# Mutating a nanobody against an aminopeptidase N C-terminal domain

An aspartate on one of the target's helices stands out at this site, ringed by hydrophobic side chains, with a lysine one turn away. The target is an aminopeptidase N C-terminal domain-containing protein from Gammaproteobacteria, and the binder is a nanobody. All structures and binding effects here are computed, and none is measured.

Target sequence: YSDEELAFLIQHETNGFNQWQATQTLLERILLEDNSADTYIQAIQSTLPELVGSDPLLASRLFDVPTEGYLGSRIDQNYAPADIHVKREALLNRLAQELGSFWKDT

Starting nanobody: QVQLVESGGGLVQAGGSLRLSCAASGFIVSDHTMYWYRQAPGKEREWVAAIINFGITAEYADSVKGRFTISRDNAKNTVYLQMNSLKPEDTAVYYCYVRIRRMYWGQGTQVTVSA

Structure prediction before any mutation:
């Protein structure tokens, strides 16, 4: 699936596991393949207001960023010591800035 | 073919400034997170700074925050590290790094800060 197709699944899929899986695929591409975070963030922002009211546990899981250990296991080759860590921390900081109002509401 | 070529190293007195350049070829620097690392003699290579391809932010190791600035010039396909208020502890070989499925390192440029 393209990033746009995965974003469509996040916004319109009724199965929470499929929504979760689409978020994890996008997050993995952002952190391992240098894809833009914009598609993921826009999809989450469009979905969260309704989902926070109807299924707050699922809402919180949609922005769970994969662990560094999981991400490291997905790379077939060696990587530099700070490679994954620095990107993951930068993404977490951006999510806090862009989505922080929803965290206060949840 | 991915290549990274660092330049701009040299000898400078403590408190001085240097600007390092990393000229890239074989890919577009704005498409990727670009990193600076350094290695002092007898020490492990350590991360210094990154310019993140998502969110347009820069990240720094605690030891260089407020003194170093990473930037890029997309027209020149080049990443920079502006190093101000240099200390003897900043003495190292500085490397440009990118991962595009595999690791790519430049040859390094020596920075020596005298007391």
């Amino acid at each position: 699936y393209s990033d746009e197709e995965l974003a469509f699944l996040i916004q319109h899929e009724t199965n929470g596991f499929n929504q979760w899986q689409a978020t994890q695929t996008l997050l993995e591409r952002i952190l391992l393949e240098d894809n833009s975070a914009d598609t993921y963030i826009q999809a989450i922002q469009s979905t969260l207001p309704e989902l926070v009211g109807s299924d707050p546990l699922l809402a919180s899981r949609l922005f769970d960023v994969p662990t560094e250990g999981y991400l490291g296991s997905r790379i077939d080759q060696n990587y530099a010591p700070a490679d994954i860590h620095v990107k993951r921390e930068a993404l977490l900081n951006r999510l806090a800035q862009e989505l922080g109002s929803f965290w206060k509401d949840t | 073919q991915v290549q990274l070529v660092e330049s701009g190293g040299g000898l400078v007195q403590a408190g001085g400034s240097l600007r390092l350049s990393c000229a890239a070829s074989g890919f577009i620097v704005s498409d990727h997170t670009m990193y600076w690392y350094r290695q002092a003699p007898g020490k492990e290579r350590e991360w210094v700074a990154a310019i993140i391809n998502f969110g347009i932010t820069a990240e720094y190791a605690d030891s260089v925050k407020g003194r170093f600035t990473i930037s890029r010039d997309n027209a020149k396909n080049t990443v920079y590290l502006q190093m101000n208020s240099l200390k003897p502890e900043d003495t190292a070989v500085y490397y440009c790094y990118v991962r595009i499925r595999r690791m790519y390192w430049g040859q390094g440029t020596q920075v020596t800060v005298s007391a």

Numbering runs sequentially along each chain, without an antibody scheme. That aspartate is the target's Asp83, contacted at the outset by the binder's Tyr35, Tyr97 and Arg99. Each trial mutates the working design, the best binder so far, and only a predicted improvement is carried forward.

## Trial 1: T33P

The binder's Thr33, in CDR1, rests against target Lys87. For T33P, the predicted binding verdict is neutral. Proline keeps that contact and adds target Asp34, while binder Arg99 loses a hydrogen bond to the backbone of target Leu32. Gains and losses may simply cancel.

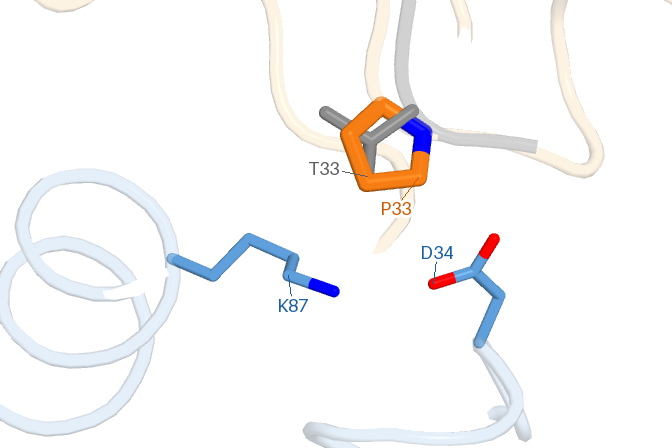
T33P beside target Asp34 and Lys87, with the old side chain gray, the new one orange and target residues blue. These views use one predicted model apiece and draw its polar contacts as dashes; the discussion ignores those that don't recur across predictions.

## Trial 2: G55A

The binder's Gly55, in CDR2, only grazes target Arg94. Engineered into the working design, G55A tightens predicted binding and is carried forward. Alanine itself just brushes target Ala90, but binder Thr33 gains a hydrogen bond to target Asp34, and binder Ile52 now meets target Val86. Replacing a flexible glycine may steady the loop.

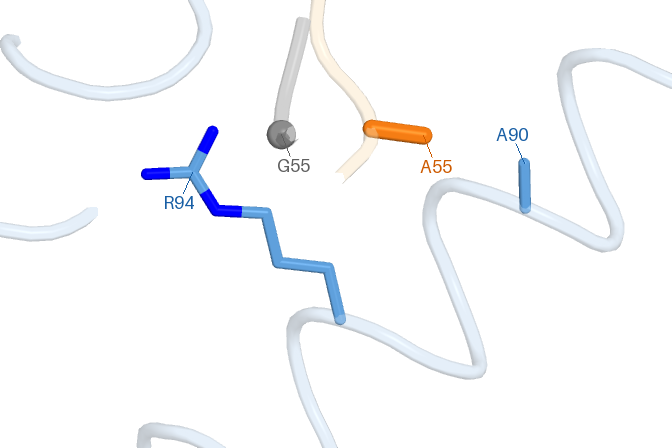
G55A with target Ala90 and Arg94.

## Trial 3: I56S

The binder's Ile56, also in CDR2, skims target Gln97 and Glu98. I56S leaves modelled binding about where it was. Serine makes no lasting contact, and binder Phe54 trades target Ala90 for Leu31. The isoleucine probably contributes little.

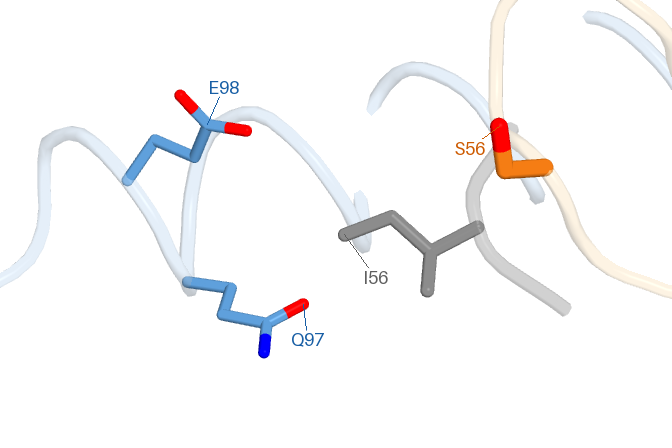
I56S with target Gln97 and Glu98.

## Trial 4: R99P

The binder's Arg99, in CDR3, lies against target Ile75 and forms a salt bridge with target Asp83. Given R99P, the nanobody is expected to bind far worse. No reliable bound arrangement emerges. Proline both removes the charge and constrains the backbone, and either could be responsible.

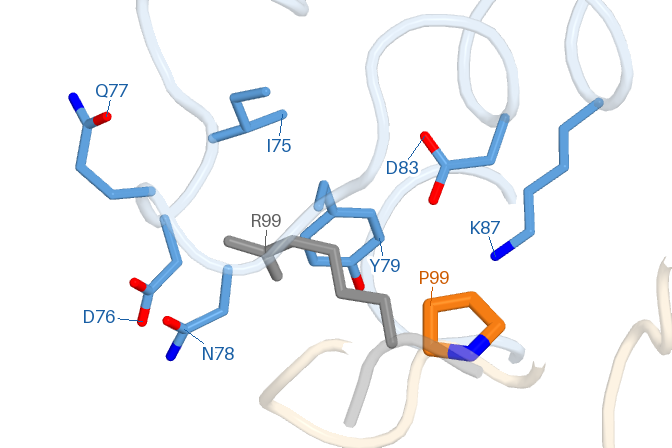
R99P with target Ile75, Tyr79, Asp83 and Lys87.

## Trial 5: R99G

R99G replaces the same arginine, the partner of target Ile75 and Asp83. The computed verdict is strongly unfavorable. Glycine makes only glancing contact with target Asp34 and Tyr79. Since a flexible residue fares as poorly as a rigid one, the likely cause is the missing arginine side chain, with its reach and charge.

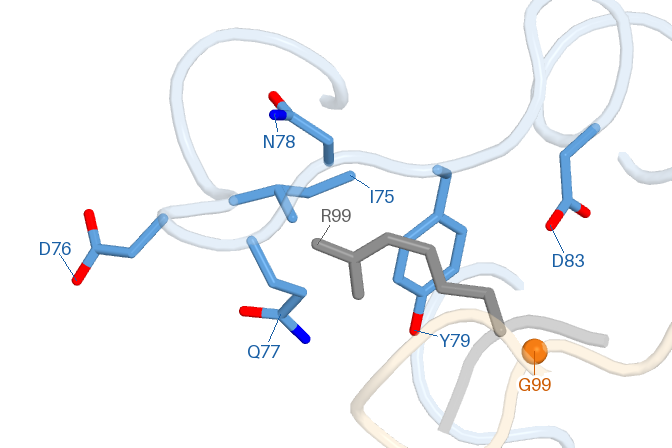
R99G with target Ile75, Tyr79 and Asp83.

## Trial 6: H32R

The binder's His32, in CDR1, hydrogen-bonds to target Asp34. H32R strengthens predicted binding and joins G55A in the working design. Arginine lies along target Asp34 and hydrogen-bonds to the backbone of target Glu33. A long, positive side chain plausibly suits this acidic stretch, although no salt bridge appears.

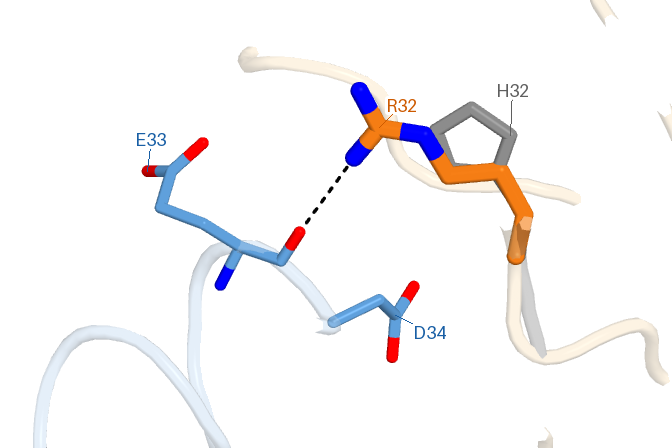
H32R with target Glu33 and Asp34.

## Trial 7: I28T

The binder's Ile28, in CDR1, has no persistent contact with the target. Placed in the working design, I28T leaves predicted binding essentially unchanged. Threonine also stays clear of the target, which probably explains the tolerance.

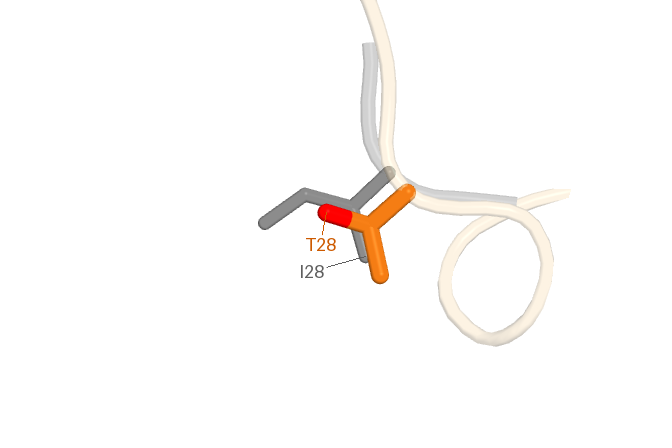
I28T, with no target residue near enough to draw.

## Trial 8: F54D

The binder's Phe54, in CDR2, nestles among target Ile30, Lys87, Ala90 and Leu91, and its backbone hydrogen-bonds to target Arg94. With F54D, the nanobody is predicted to bind much more weakly. Aspartate retains only a slight touch on Arg94, and binder Ile52 leaves target Val86. Lost ring packing could be the cause, as could the cost of bringing a carboxylate into a largely hydrophobic patch.

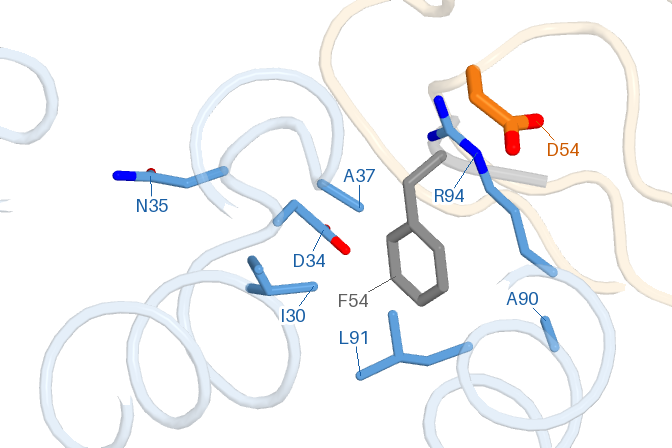
F54D with target Ile30, Ala90, Leu91 and Arg94.

## Trial 9: F54A

F54A takes the same ring away from target Ile30, Lys87, Ala90 and Leu91. Here the modelled verdict is neutral. Alanine keeps the backbone hydrogen bond to target Arg94, while binder Ala55 settles against target Ala90 and CDR3 picks up contacts. The ring thus seems dispensable, suggesting that aspartate's problem is its charge or the lost backbone bond.

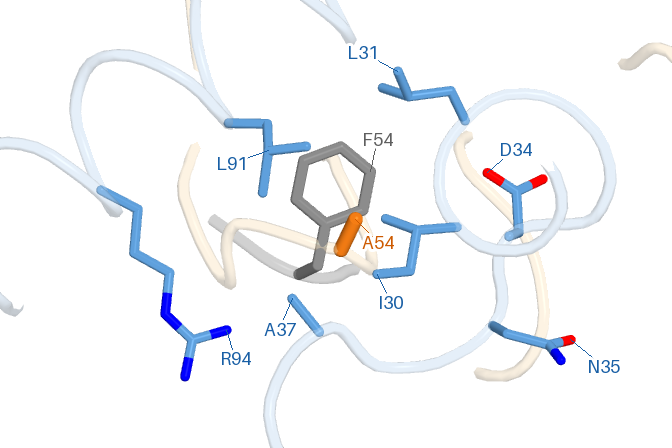
F54A with target Ile30, Leu91 and Arg94.

## Trial 10: T33Y

The binder's Thr33 now hydrogen-bonds to target Asp34 through both backbone and side chain, and still rests on target Lys87. Introducing T33Y sharply loosens predicted binding. The variant finds no convincing placement on the target, probably because an aromatic ring is too large for this spot.

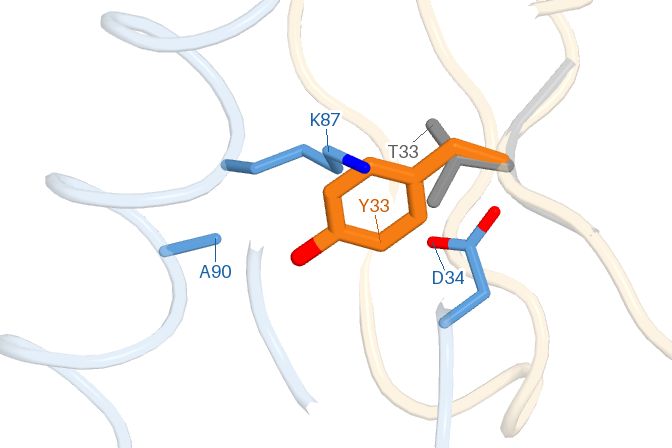
T33Y overlaid on the working design's pose, with target Asp34, Lys87 and Ala90.

## Trial 11: T33V

T33V swaps a methyl for the threonine hydroxyl that bonds to target Asp34. It leaves computed binding about level. Valine keeps the backbone hydrogen bond and fits against target Asp34 and Lys87. As with proline, a compact shape seems to matter more than the hydroxyl.

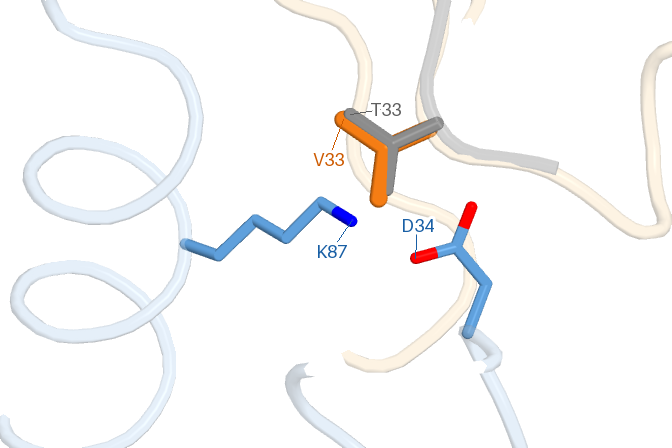
T33V with target Asp34 and Lys87.

## Trial 12: A55P

The binder's Ala55 sits in light contact with target Ala90. Given A55P, the nanobody is expected to bind far less well. Proline presses on target Arg94, and binder Phe54 adds target Ala37, so the contacts do not explain the drop. Proline may impose a backbone geometry that suits this turn less well than glycine or alanine does.

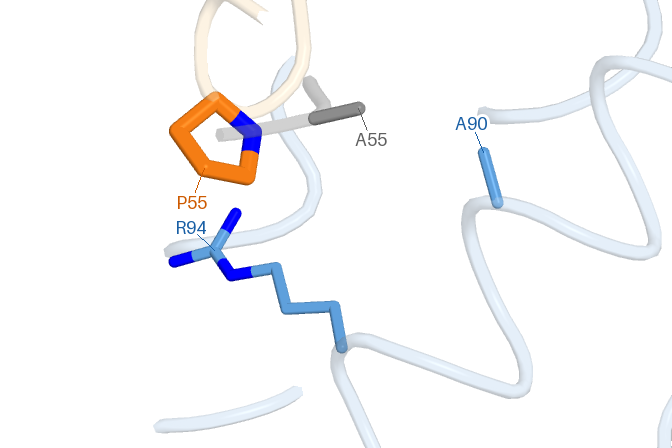
A55P with target Ala90 and Arg94.

## Trial 13: R99G

R99G returns, now with Arg32 in the binder. Here binder Arg99 contacts target Ile75, hydrogen-bonds to the backbone of target Leu32 and pairs with target Asp83, despite the like charge of target Lys87 nearby. The predicted verdict is heavily unfavorable. No dependable complex emerges, so the gain in CDR1 apparently cannot make up for this side chain.

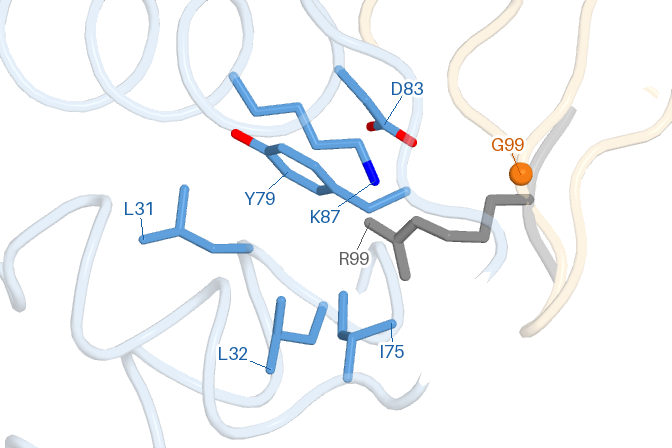
R99G with target Leu32, Ile75, Asp83 and Lys87.

## Trial 14: T33Q

T33Q puts a longer polar side chain where binder Thr33 meets target Asp34 and Lys87. In the working design, it greatly weakens modelled binding. Glutamine touches both residues and keeps the backbone hydrogen bond, but binder Tyr37 loses its hold on target Pro81. The extra length may shift the nanobody's seating.

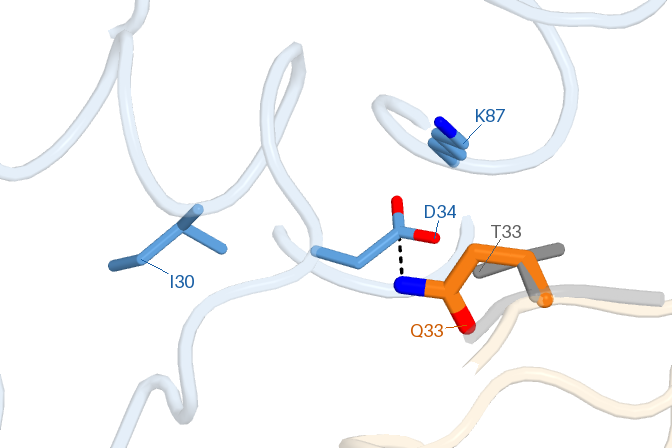
T33Q with target Ile30, Asp34 and Lys87.

## Trial 15: E59F

The binder's Glu59, in CDR2, leans on target Val86. E59F shifts predicted binding steeply downward. Phenylalanine covers target Val86 and Ala90, a seemingly good hydrophobic match, yet binder Tyr37 loses its hydrogen bond to the backbone of target Pro81. The ring may disturb the fit, though the contacts do not fully account for so large a loss.

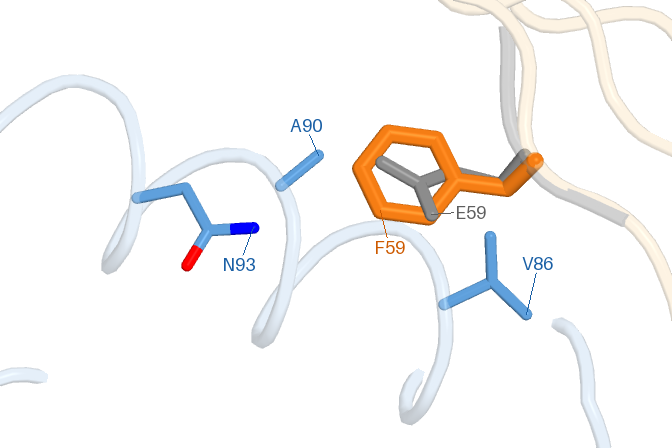
E59F with target Val86, Ala90 and Asn93.

## Trial 16: T33I

T33I places another branched side chain at binder Thr33, against target Asp34 and Lys87. The nanobody is then expected to bind much worse. No trustworthy bound structure results. Isoleucine is just one carbon larger than valine, so a strict size limit best fits all the variants here.

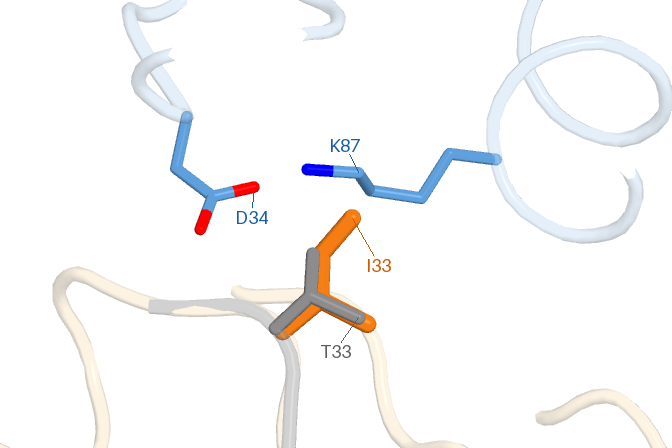
T33I overlaid on the working design's pose, with target Asp34 and Lys87.

## Trial 17: I52W

The binder's Ile52, in CDR2, sits against target Val86. For I52W, the computed verdict is strongly unfavorable. The binding mode becomes uncertain, probably because an indole cannot fit between the nanobody and the target helix.

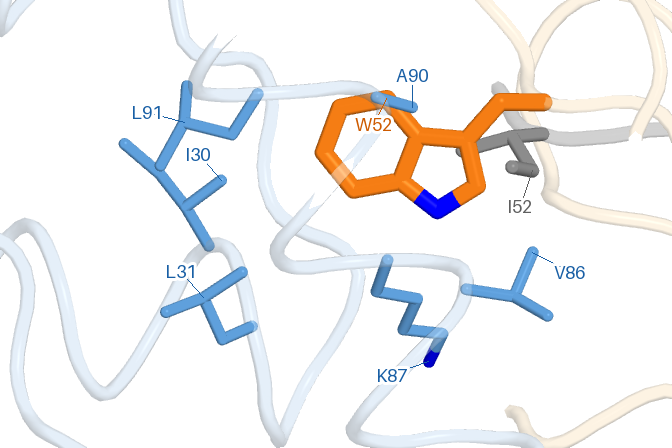
I52W with target Val86, Lys87, Ala90 and Leu91.

## Trial 18: A50R

The binder's Ala50, in CDR2, just reaches target Val86. Built into the working design, A50R severely loosens predicted binding. No well-defined complex is obtained. Arginine probably brings too much bulk, along with a charge, against a nonpolar side chain.

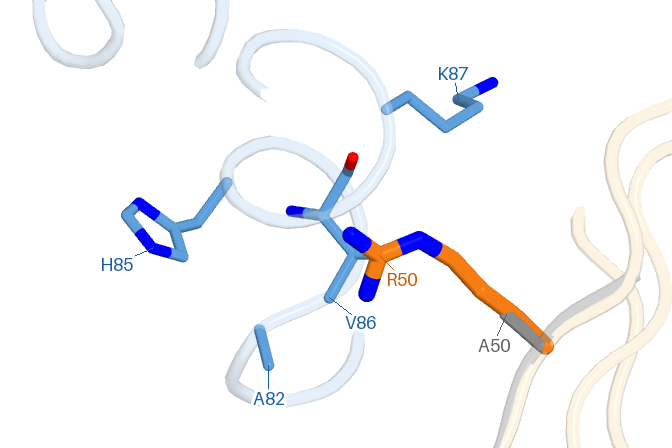
A50R overlaid on the working design's pose, with target Ala82, His85, Val86 and Lys87.

## The final design

The best design overall carries H32R+G55A. It is predicted to bind far better than the starting nanobody, with a confidently modelled interface.

Final sequence: QVQLVESGGGLVQAGGSLRLSCAASGFIVSDRTMYWYRQAPGKEREWVAAIINFAITAEYADSVKGRFTISRDNAKNTVYLQMNSLKPEDTAVYYCYVRIRRMYWGQGTQVTVSA

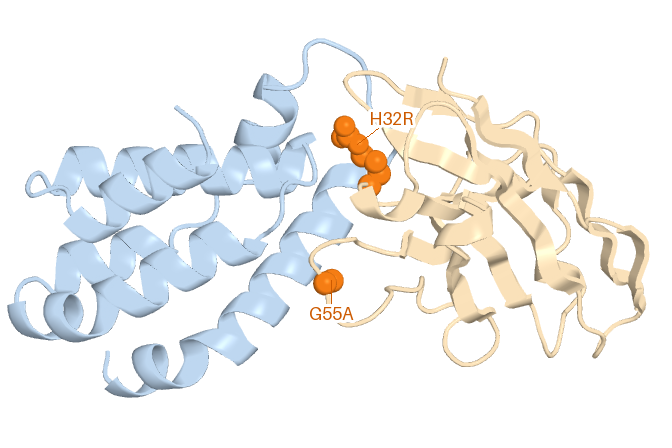
The final complex, with the target pale blue, the binder pale orange and the mutated side chains as orange spheres.

## What this target wants from a binder

The predictions favor surrounding target Asp83 with hydrogen-bonding tyrosines at binder positions 35 and 97 and an arginine at 99. The binder's Tyr37, Trp47, Met103 and Trp105 cover the target loop from Asn78 to Ala82, and binder Asn53 bonds to the backbone of target Asp34. Of these binder residues, only Arg99 is tested by mutation, and both replacements are heavily penalized.

Facing target Glu33 and Asp34, the models prefer arginine at binder position 32 and a compact residue at 33, such as threonine or valine. In CDR2, they favor alanine at 55 and accept phenylalanine or alanine at 54. Binder positions 28 and 56 tolerate the small polar residues tried.

The predictions disfavor anything larger than valine at binder position 33, aspartate at 54, proline at 55, and added bulk at 50, 52 or 59, where the binder faces target Val86.